# Reading an antibody interface with a YlmC/YmxH sporulation protein

Target, a YlmC/YmxH family sporulation protein from Amphibacillus marinus (possibly one domain of it): MLMITLSMLQAKEIVSIATGERMGNVIDLEIDVEKGLILEIIIANRSGLSGIFQKQGESIIPWSHIVTFGNDVILVK

Starting antibody Fv: VH: EVQLQQSGPDLVKPGASVKISCKTSGYTSSLIMIHWVKQSHGKSLEWIGGIFIEYGEPSYNQKFKDKATMTVDKSSSTGYMELRSLTSEDSAVYYCTRIDVSKSDYTYFDYWGQGTLVTVSS VL: DIQMTQTTSSLSASLGDRVTITCSASQGIDKRLNWYQQKPDGTVKLLIYYASKLYSGVPSRFSGSGSGTDYSLTISNLEPEDIATYYCQQYSPDSWTFGGGTKLEIK

The two are predicted to dock like this:
Amino acid sequence: MLMITLSMLQAKEIVSIATGERMGNVIDLEIDVEKGLILEIIIANRSGLSGIFQKQGESIIPWSHIVTFGNDVILVK
Amino acid sequence: EVQLQQSGPDLVKPGASVKISCKTSGYTSSLIMIHWVKQSHGKSLEWIGGIFIEYGEPSYNQKFKDKATMTVDKSSSTGYMELRSLTSEDSAVYYCTRIDVSKSDYTYFDYWGQGTLVTVSS
Amino acid sequence: DIQMTQTTSSLSASLGDRVTITCSASQGIDKRLNWYQQKPDGTVKLLIYYASKLYSGVPSRFSGSGSGTDYSLTISNLEPEDIATYYCQQYSPDSWTFGGGTKLEIK
């Protein structure tokens, strides 16, 4: 597997495989510091996108929902 | 200009399978999804699913996940849909259509293929 | 699934008329609604997206409106090429569904 840096991760746009909607870019990560695992990615919501908001203007996507790392996109379920 | 060219009509027997193709051309984006839509005679349109051409990642309407299998050949920009275990309920016109994810923040089917008639004979 | 209802299945109108086709959702869809035209030969074209936005190249006599559960497509000056069946389509995250269609005929 290729390595990915944080800046490379943040440069990719999150896209839903179900709808093809562009959901935004990663702005933060939730990490399990004991296990060294990324648990979730946090993205800034785009206006008119997904109806699920954890915070005003943010969405939380589990790392396990990532399907594919593309050149310019991250595909999520 | 964008074109979606579908394979020709099929007459098939119950229990068999059919594979429909949708060749896409006239664009430069790598963020194209091919979607498939069923139209039964005298009935409305039903969404079957969609698949990214570049990445081959499909998403299915739950109603069709045991009936349809979508694949792609990215080198020829062609999508495929295989329908299996055919019955008379599968007789319909099947359209391919597309979403260009890079074109807009909004989701819509901007170009449609000409449709492929599938007839399942007894 | 969100059901989309076009209560008028067939509609007759005269050239030049203002025609309105309605579409109702079984629950709110937040303007995630598109309108498509299917000609008698089977050709399908996008007219309106996101409830009210006119797709590039579509004549300005077509317009869309609505919010929540109730949406409409309006043709302000009916022309002969507008003979077609019109479908609304919603694309909420769970599933995508179409209305049953409204067939428009010129009398």
């Amino acid at each position: 597997m290729l390595m990915i840096t944080l800046s490379m991760l943040q440069a990719k746009e999150i896209v839903s495989i179900a709808t093809g909607e562009r959901m935004g870019n990663v702005i933060d990560l939730e990490i399990d510091v004991e296990k060294g695992l990324i648990l979730e990615i946090i993205i800034a919501n785009r206006s008119g996108l997904s109806g699920i908001f954890q915070k005003q203007g943010e969405s939380i996507i589990p790392w396990s929902h990532i399907v594919t790392f593309g050149n310019d996109v991250i595909l999520v379920k | 200009e964008v074109q979606l060219q579908q394979s020709g009509p099929d007459l098939v027997k119950p229990g068999a399978s059919v594979k429909i193709s949708c060749k896409t051309s006239g664009y430069t984006s790598s963020l194209i999804m091919i979607h498939w839509v069923k139209q039964s005679h005298g009935k409305s349109l039903e969404w079957i699913g969609g698949i990214f051409i570049e990445y081959g990642e499909p998403s299915y309407n739950q109603k069709f996940k045991d009936k349809a299998t979508m694949t792609v050949d990215k080198s020829s920009s062609t999508g495929y849909m295989e329908l299996r275990s055919l019955t008379s309920e599968d007789s319909a016109v099947y359209y391919c259509t597309r979403i260009d994810v890079s074109k807009s923040d909004y989701t819509y089917f901007d170009y449609w293929g000409q449709g492929t008639l599938v007839t399942v004979s007894s | 699934d969100i059901q989309m209802t076009q209560t008028t299945s067939s509609l007759s109108a005269s050239l030049g008329d203002r025609v309105t086709i309605t579409c109702s959702a079984s629950q709110g869809i937040d303007k995630r609604l598109n309108w498509y035209q299917q000609k008698p030969d089977g050709t399908v074209k996008l007219l309106i997206y996101y409830a009210s936005k006119l797709y590039s190249g579509v004549p300005s006599r077509f317009s869309g409106s609505g919010s929540g559960t109730d949406y409409s497509l309006t043709i302000s000056n009916l022309e002969p090429e507008d003979i077609a069946t019109y479908y609304c389509q919603q694309y909420s995250p769970d599933s995508w569904t179409f209305g049953g269609g409204t067939k428009l005929e010129i009398k």

The site on the target includes a loop from Ile17 to Met23, a loop region around Arg46 and Gly51, and the short Gly70–Asn71 loop. Strands contribute Val15, Ser16, Val67, Thr68, Val73 and Leu75. Antibody residues are marked HC (heavy chain) or LC (light chain), and unmarked residues belong to the target. Numbering is sequential along each chain and follows no antibody scheme.

All structures and binding effects here are model predictions, and experiments might show something different. Each candidate is built on, and compared with, the current lead, which at first is the starting Fv.

## CDR-L3, CDR-H3 and CDR-L1

What does LC Asp94Tyr do in CDR-L3?

This candidate is a better predicted binder and becomes the current lead. The aspartate has no steady contact with the target, whereas the tyrosine lies against Ala18 and forms a backbone-to-backbone hydrogen bond with it. HC Ser59 and HC Thr107 also gain hydrogen bonds to the backbone of Ile17 and Thr19, respectively. An uncharged ring may help the antibody settle against this loop.

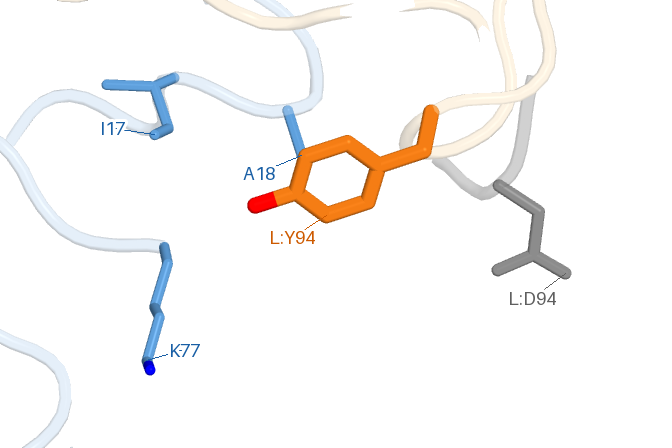
LC Asp94Tyr near Ile17, Ala18 and Lys77, with the old side chain gray, the new one orange and target residues blue. Throughout, dashed lines are the polar contacts of just the one model drawn; the discussion ignores those that don't recur across predictions.

How does the CDR-H3 replacement HC Ile99Val fare?

It is expected to be a stronger binder and is carried forward. Neither side chain touches the target steadily, so direct contacts do not explain the gain. Elsewhere, HC Tyr55 acquires a hydrogen bond to the Asn71 backbone and HC Val101 meets Gly20, perhaps because the smaller residue lets CDR-H3 sit differently.

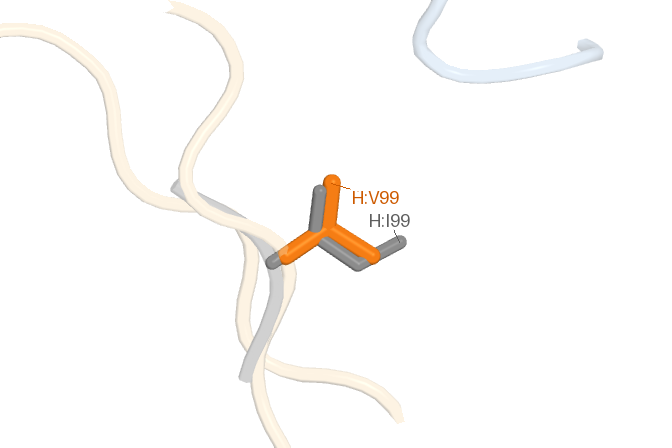
HC Ile99Val, with no target residue close enough to be drawn.

What follows from HC Thr107Ala, further along CDR-H3?

The result is a much poorer predicted binder. The threonine hydrogen-bonds to the backbone of Thr19 and Gly20, while alanine only rests against Thr19. New backbone bonds from CDR-H3 to Arg22 evidently do not compensate. In this pose, a small hydroxyl-bearing side chain seems well suited to the target's exposed backbone.

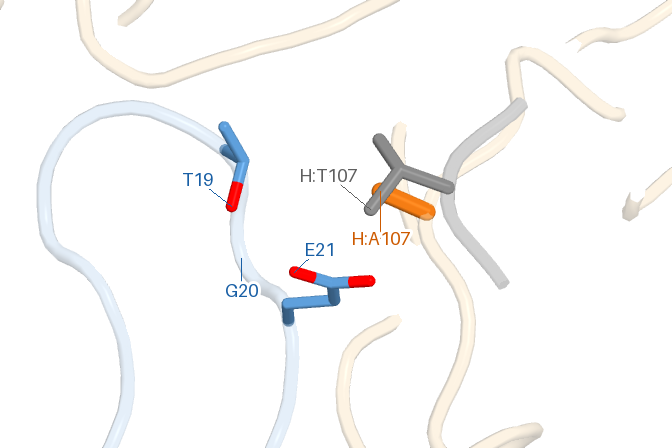
HC Thr107Ala beside Thr19, Gly20 and Glu21.

How does LC Arg32Leu, in CDR-L1, compare with the current lead?

Binding is expected to be far weaker. The arginine forms a salt bridge with Glu21, which leucine cannot supply, and the new side chain merely grazes Phe53. HC Ser59 and HC Thr107 lose their backbone hydrogen bonds too, suggesting that the charge pair helps hold the whole loop in register.

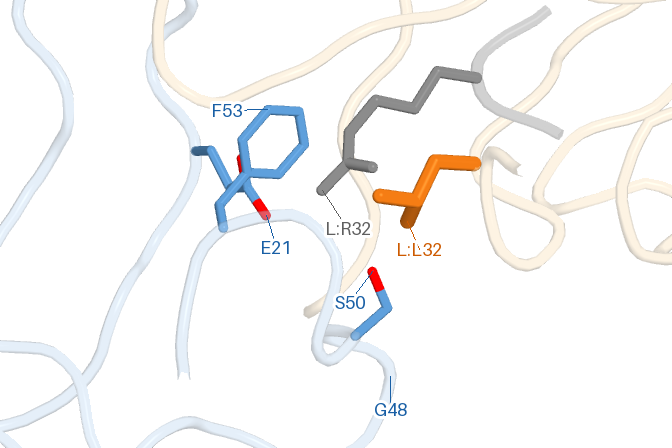
LC Arg32Leu with Glu21, Gly48, Ser50 and Phe53.

And what of HC Val101Leu in CDR-H3?

This is a far poorer predicted binder. Valine fits against Val15, Gly20 and Arg22. Leucine keeps the contacts with Gly20 and Arg22, including a backbone hydrogen bond, but loses Val15, and the HC Thr107 bond to Thr19 goes as well. Since both residues are hydrophobic, shape is the likely difference.

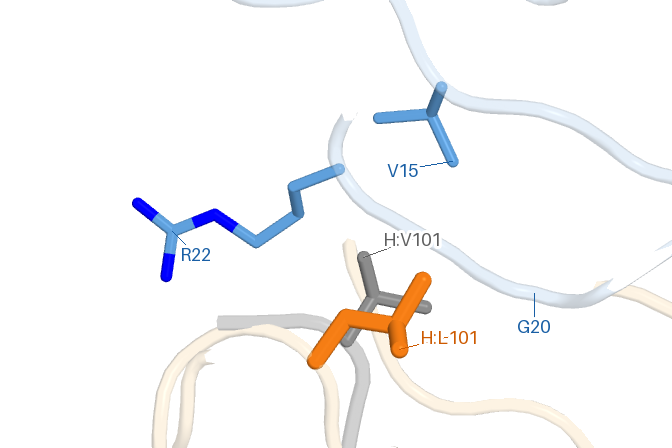
HC Val101Leu among Val15, Gly20 and Arg22.

## The heavy-chain loops

What is the effect of HC Phe52Lys in CDR-H2?

The candidate is expected to be a much weaker binder. The phenylalanine covers Ile17 and Leu75, and with lysine there the complex has no reliable predicted arrangement. New contacts therefore cannot be read, but a charge would plausibly be costly on this nonpolar patch.

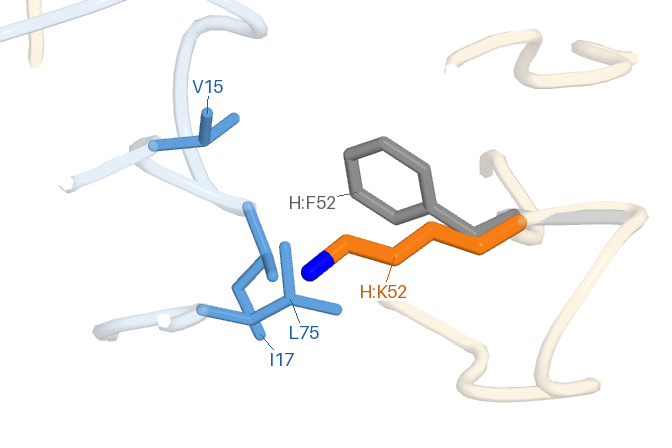
HC Phe52Lys laid onto the earlier design's pose, near Val15, Ile17 and Leu75.

Back in CDR-H3, how does HC Thr107Lys turn out?

It makes a far poorer predicted binder. Lysine lies along Glu21 but gives up the threonine's bonds to the Thr19 and Gly20 backbone, and the salt bridge between LC Arg32 and Glu21 disappears. A nearby acid does not guarantee that a positive residue helps: this long side chain may disturb an existing pairing.

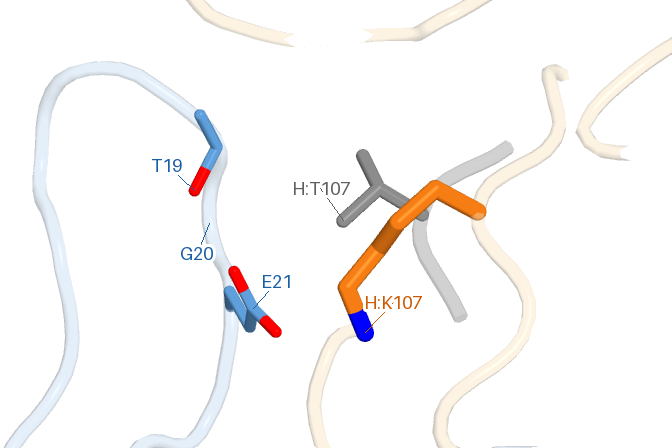
HC Thr107Lys beside Thr19, Gly20 and Glu21.

What happens with HC Phe52Val/HC Ser104Glu, in CDR-H2 and CDR-H3?

Together they are expected to give a much weaker binder. Valine reaches Leu75 but not Ile17, and the glutamate, like the serine before it, only brushes Arg22. The pose moves, and HC Thr107 loses its bond to Gly20. Reduced nonpolar coverage would agree with the HC Phe52Lys result, though the two replacements cannot be judged separately.

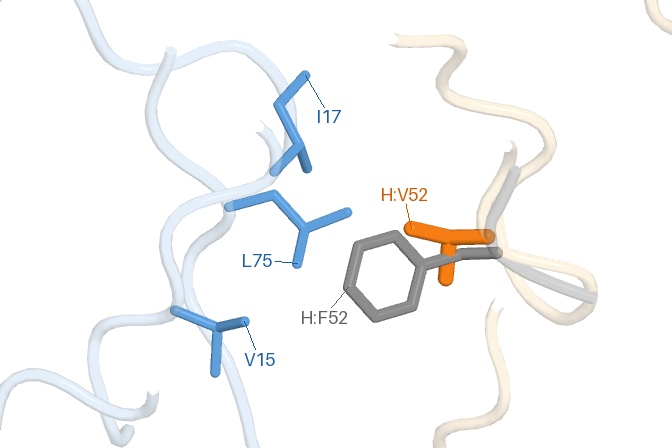
HC Phe52Val with Val15, Ile17 and Leu75.

Where does HC Met33Tyr/HC Tyr55Met, in CDR-H1 and CDR-H2, stand?

It is a far poorer predicted binder. In the current lead, HC Met33 hardly reaches Ile17 and Gly20, while HC Tyr55 spreads over Thr68, Gly70, Val73 and Leu75 and bonds to the Asn71 backbone. The candidate cannot be placed on the target with confidence. Losing the broad ring at HC 55, crowding at HC 33, or both could be responsible.

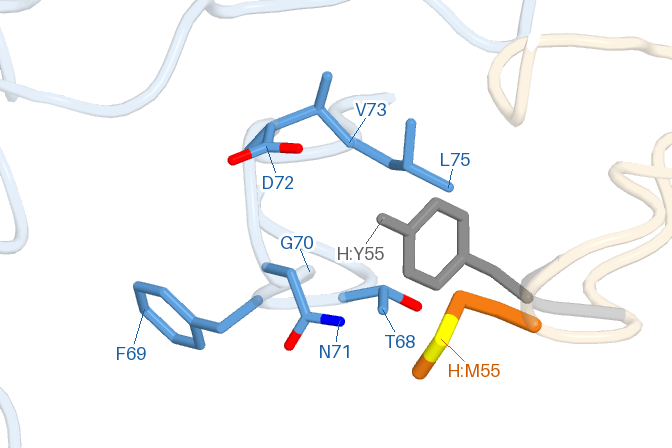
HC Tyr55Met laid onto the earlier design's pose, near Thr68, Gly70, Asn71, Val73 and Leu75.

## CDR-L3 and CDR-H2

What does the CDR-L3 replacement LC Tyr91Val bring?

A much weaker binder is expected. The tyrosine lies against Glu21, whereas valine makes no lasting target contact. Backbone hydrogen bonds to Ala18, Gly20 and Asn71 are lost elsewhere, so the tyrosine may also support the surrounding interface.

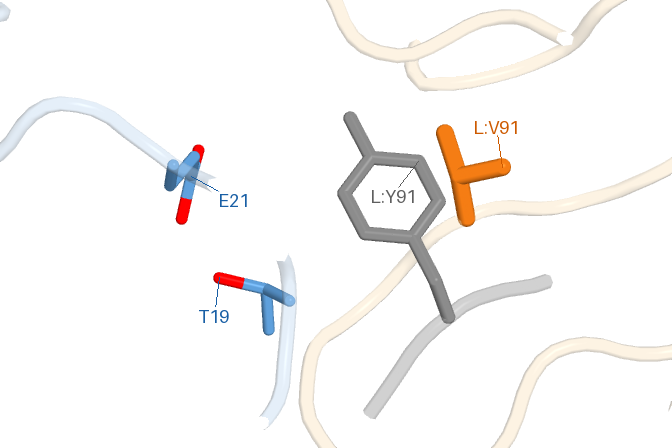
LC Tyr91Val near Thr19 and Glu21.

How does LC Tyr91Asn do at the same position?

The candidate is a poorer predicted binder than the current lead, by a smaller margin than with valine. Asparagine only skims Thr19 and Glu21, and the HC Tyr55 bond to Asn71 is lost. Polarity alone apparently cannot stand in for the tyrosine's reach.

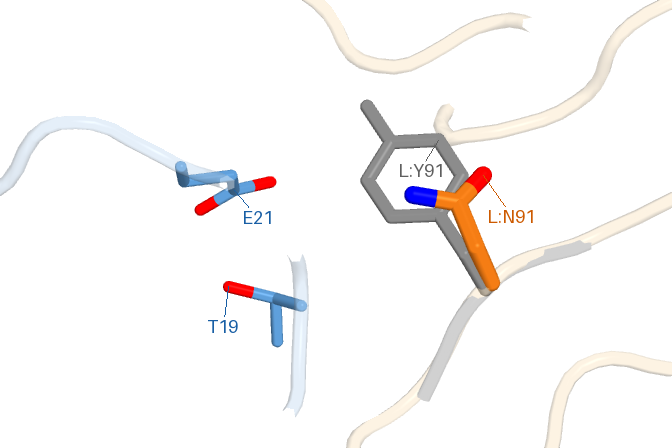
LC Tyr91Asn near Thr19 and Glu21.

What comes of HC Ser59Asp in CDR-H2?

It is expected to be a weaker binder. Serine hydrogen-bonds to the Ile17 backbone, while aspartate touches Ile17 without that bond. The neighbouring bond from LC Tyr94 to Ala18 also goes. A carboxylate normally cannot donate a hydrogen bond as a hydroxyl can, and its charge may sit badly beside these nonpolar residues.

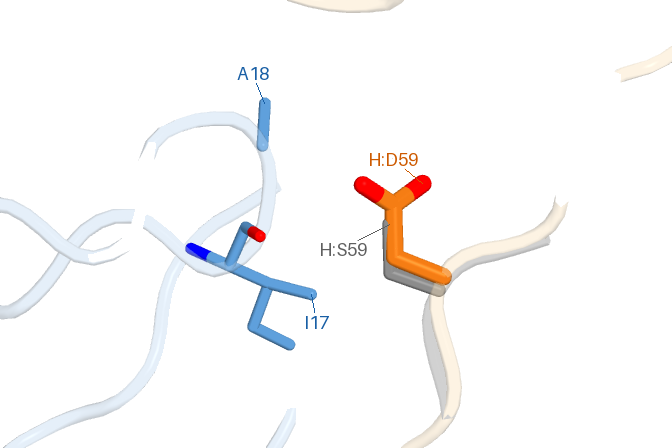
HC Ser59Asp next to Ile17 and Ala18.

## Light-chain loops and their heavy-chain neighbours

How does LC Asp30Tyr/LC Trp96Thr, in CDR-L1 and CDR-L3, compare?

The pair gives a better predicted binder, which becomes the current lead. LC Tyr30 reaches Gly51, where the aspartate had no steady contact. LC Thr96 only grazes Thr19, giving up the tryptophan's packing there and its bond to the Ala18 backbone.

The pose shifts: HC Met33 and HC His35 now meet Thr19, and the framework residue HC Trp47 meets Ala18. Meanwhile, HC Tyr55 loses its Asn71 bond and HC Glu57 its packing against Thr68 and Leu75. Removing the bulky tryptophan may let the target loop nestle against the heavy chain, but neither replacement is tested alone.

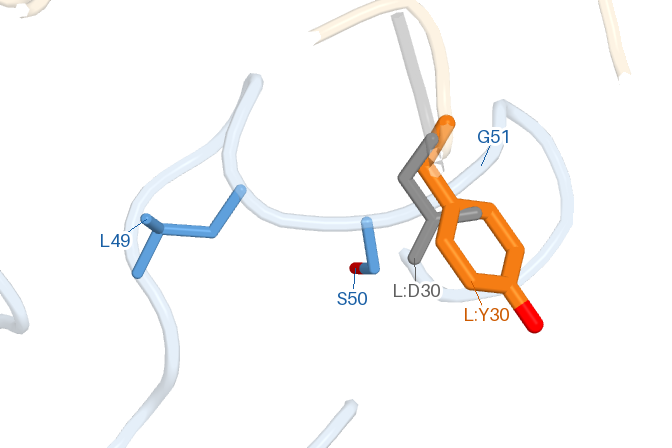
LC Asp30Tyr near Leu49, Ser50 and Gly51, with the old binder laid onto the new pose.

What does LC Pro93Thr change in CDR-L3?

This candidate is expected to be a far weaker binder. The proline sits against Glu21 and Met23, and its backbone hydrogen-bonds to Ser16. Threonine keeps none of this and scarcely reaches Thr19. LC Tyr30 also leaves Gly51, and HC Met33 leaves Thr19. The rigid proline ring probably shapes the loop as well as providing contact surface.

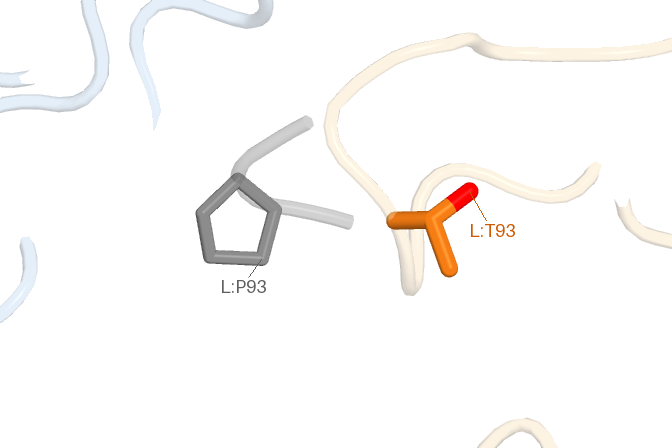
LC Pro93Thr, with the old binder laid onto the new pose and no target residue close enough to be drawn.

What is the outcome of HC Glu57Asp in CDR-H2?

Predicted binding is about the same, and the current lead keeps its glutamate. Both acids touch Ile17 and Val67, and aspartate adds a hydrogen bond to Thr68. The position seems to tolerate either length, and an extra bond need not bring a net gain.

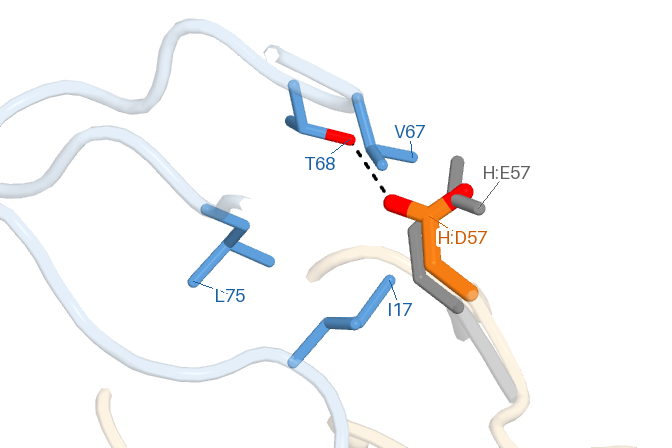
HC Glu57Asp with Ile17, Val67, Thr68 and Leu75.

How does HC Thr107Ala fare on this lead?

It is a poorer predicted binder, though the drop is smaller than before. The threonine now only brushes the stretch from Thr19 to Arg22, and alanine packs against Thr19 and Glu21, so lost bonds from the threonine to the target cannot be the explanation this time. HC Met33 and HC His35 lose Thr19, backbone bonding to Arg22 rearranges, and HC Asp105 approaches the like-charged Glu13. Threonine may therefore help position CDR-H3.

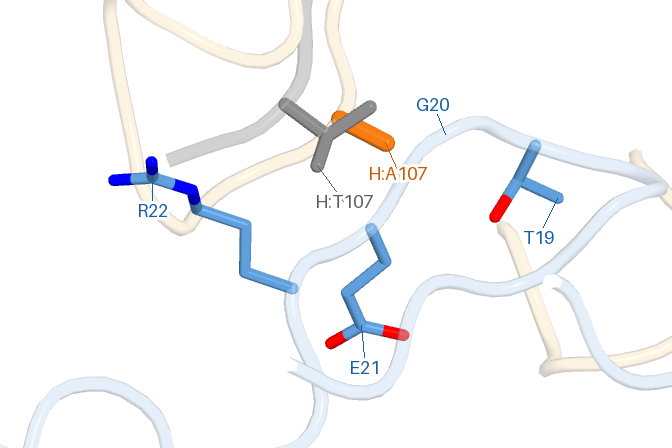
HC Thr107Ala along Thr19, Gly20, Glu21 and Arg22.

What about LC Tyr91Phe in CDR-L3?

The candidate is expected to be a weaker binder. Both rings lie against Glu21, so the contacts leave the difference unexplained. Only the hydroxyl is removed, which suggests that it matters along with the ring.

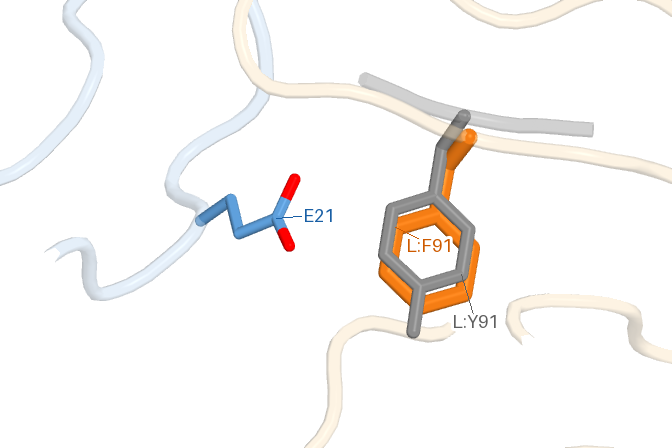
LC Tyr91Phe beside Glu21.

## What this target wants

The best design overall carries HC Ile99Val and LC Asp30Tyr/LC Asp94Tyr/LC Trp96Thr. It is a far better predicted binder than the starting Fv, with a moderately confident modelled interface.

Its sequence: VH: EVQLQQSGPDLVKPGASVKISCKTSGYTSSLIMIHWVKQSHGKSLEWIGGIFIEYGEPSYNQKFKDKATMTVDKSSSTGYMELRSLTSEDSAVYYCTRVDVSKSDYTYFDYWGQGTLVTVSS VL: DIQMTQTTSSLSASLGDRVTITCSASQGIYKRLNWYQQKPDGTVKLLIYYASKLYSGVPSRFSGSGSGTDYSLTISNLEPEDIATYYCQQYSPYSTTFGGGTKLEIK

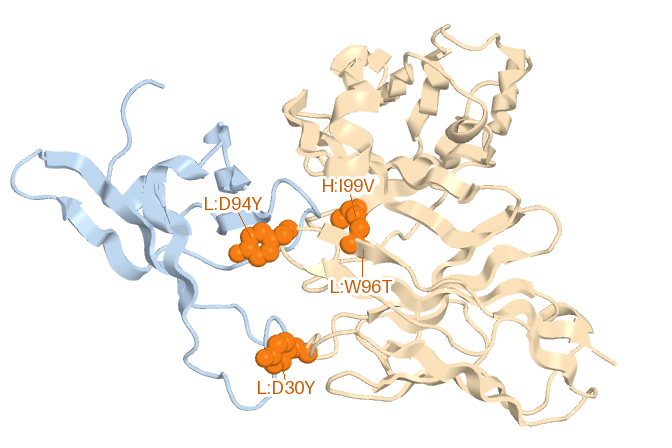
The whole final complex, with the target pale blue, the binder pale orange and side chains that differ from the start as orange spheres.

The predictions favor a close fit around the target's Ile17–Met23 loop. That means compact valine at HC 101, neutral hydroxyl-bearing residues at HC 59 and HC 107, proline at LC 93 and tyrosine at LC 91. Glu21 suits the positive LC Arg32, while Arg22 and Arg46 pair with the negative HC Asp105, a position not varied here. Around Leu75, the predictions favor keeping the aromatic HC Phe52 and HC Tyr55, although the latter is changed only as part of a pair. Either acid serves at HC 57.

They also favor valine at HC 99 and tyrosine at LC 94, though neither is among the best design's main contacts, and LC Tyr30 together with the smaller LC Thr96. On the same computed evidence, the things to avoid are a positive charge against the Leu75 patch, an acid at HC 59, longer side chains at HC 101 or HC 107, and loss of the salt bridge to Glu21.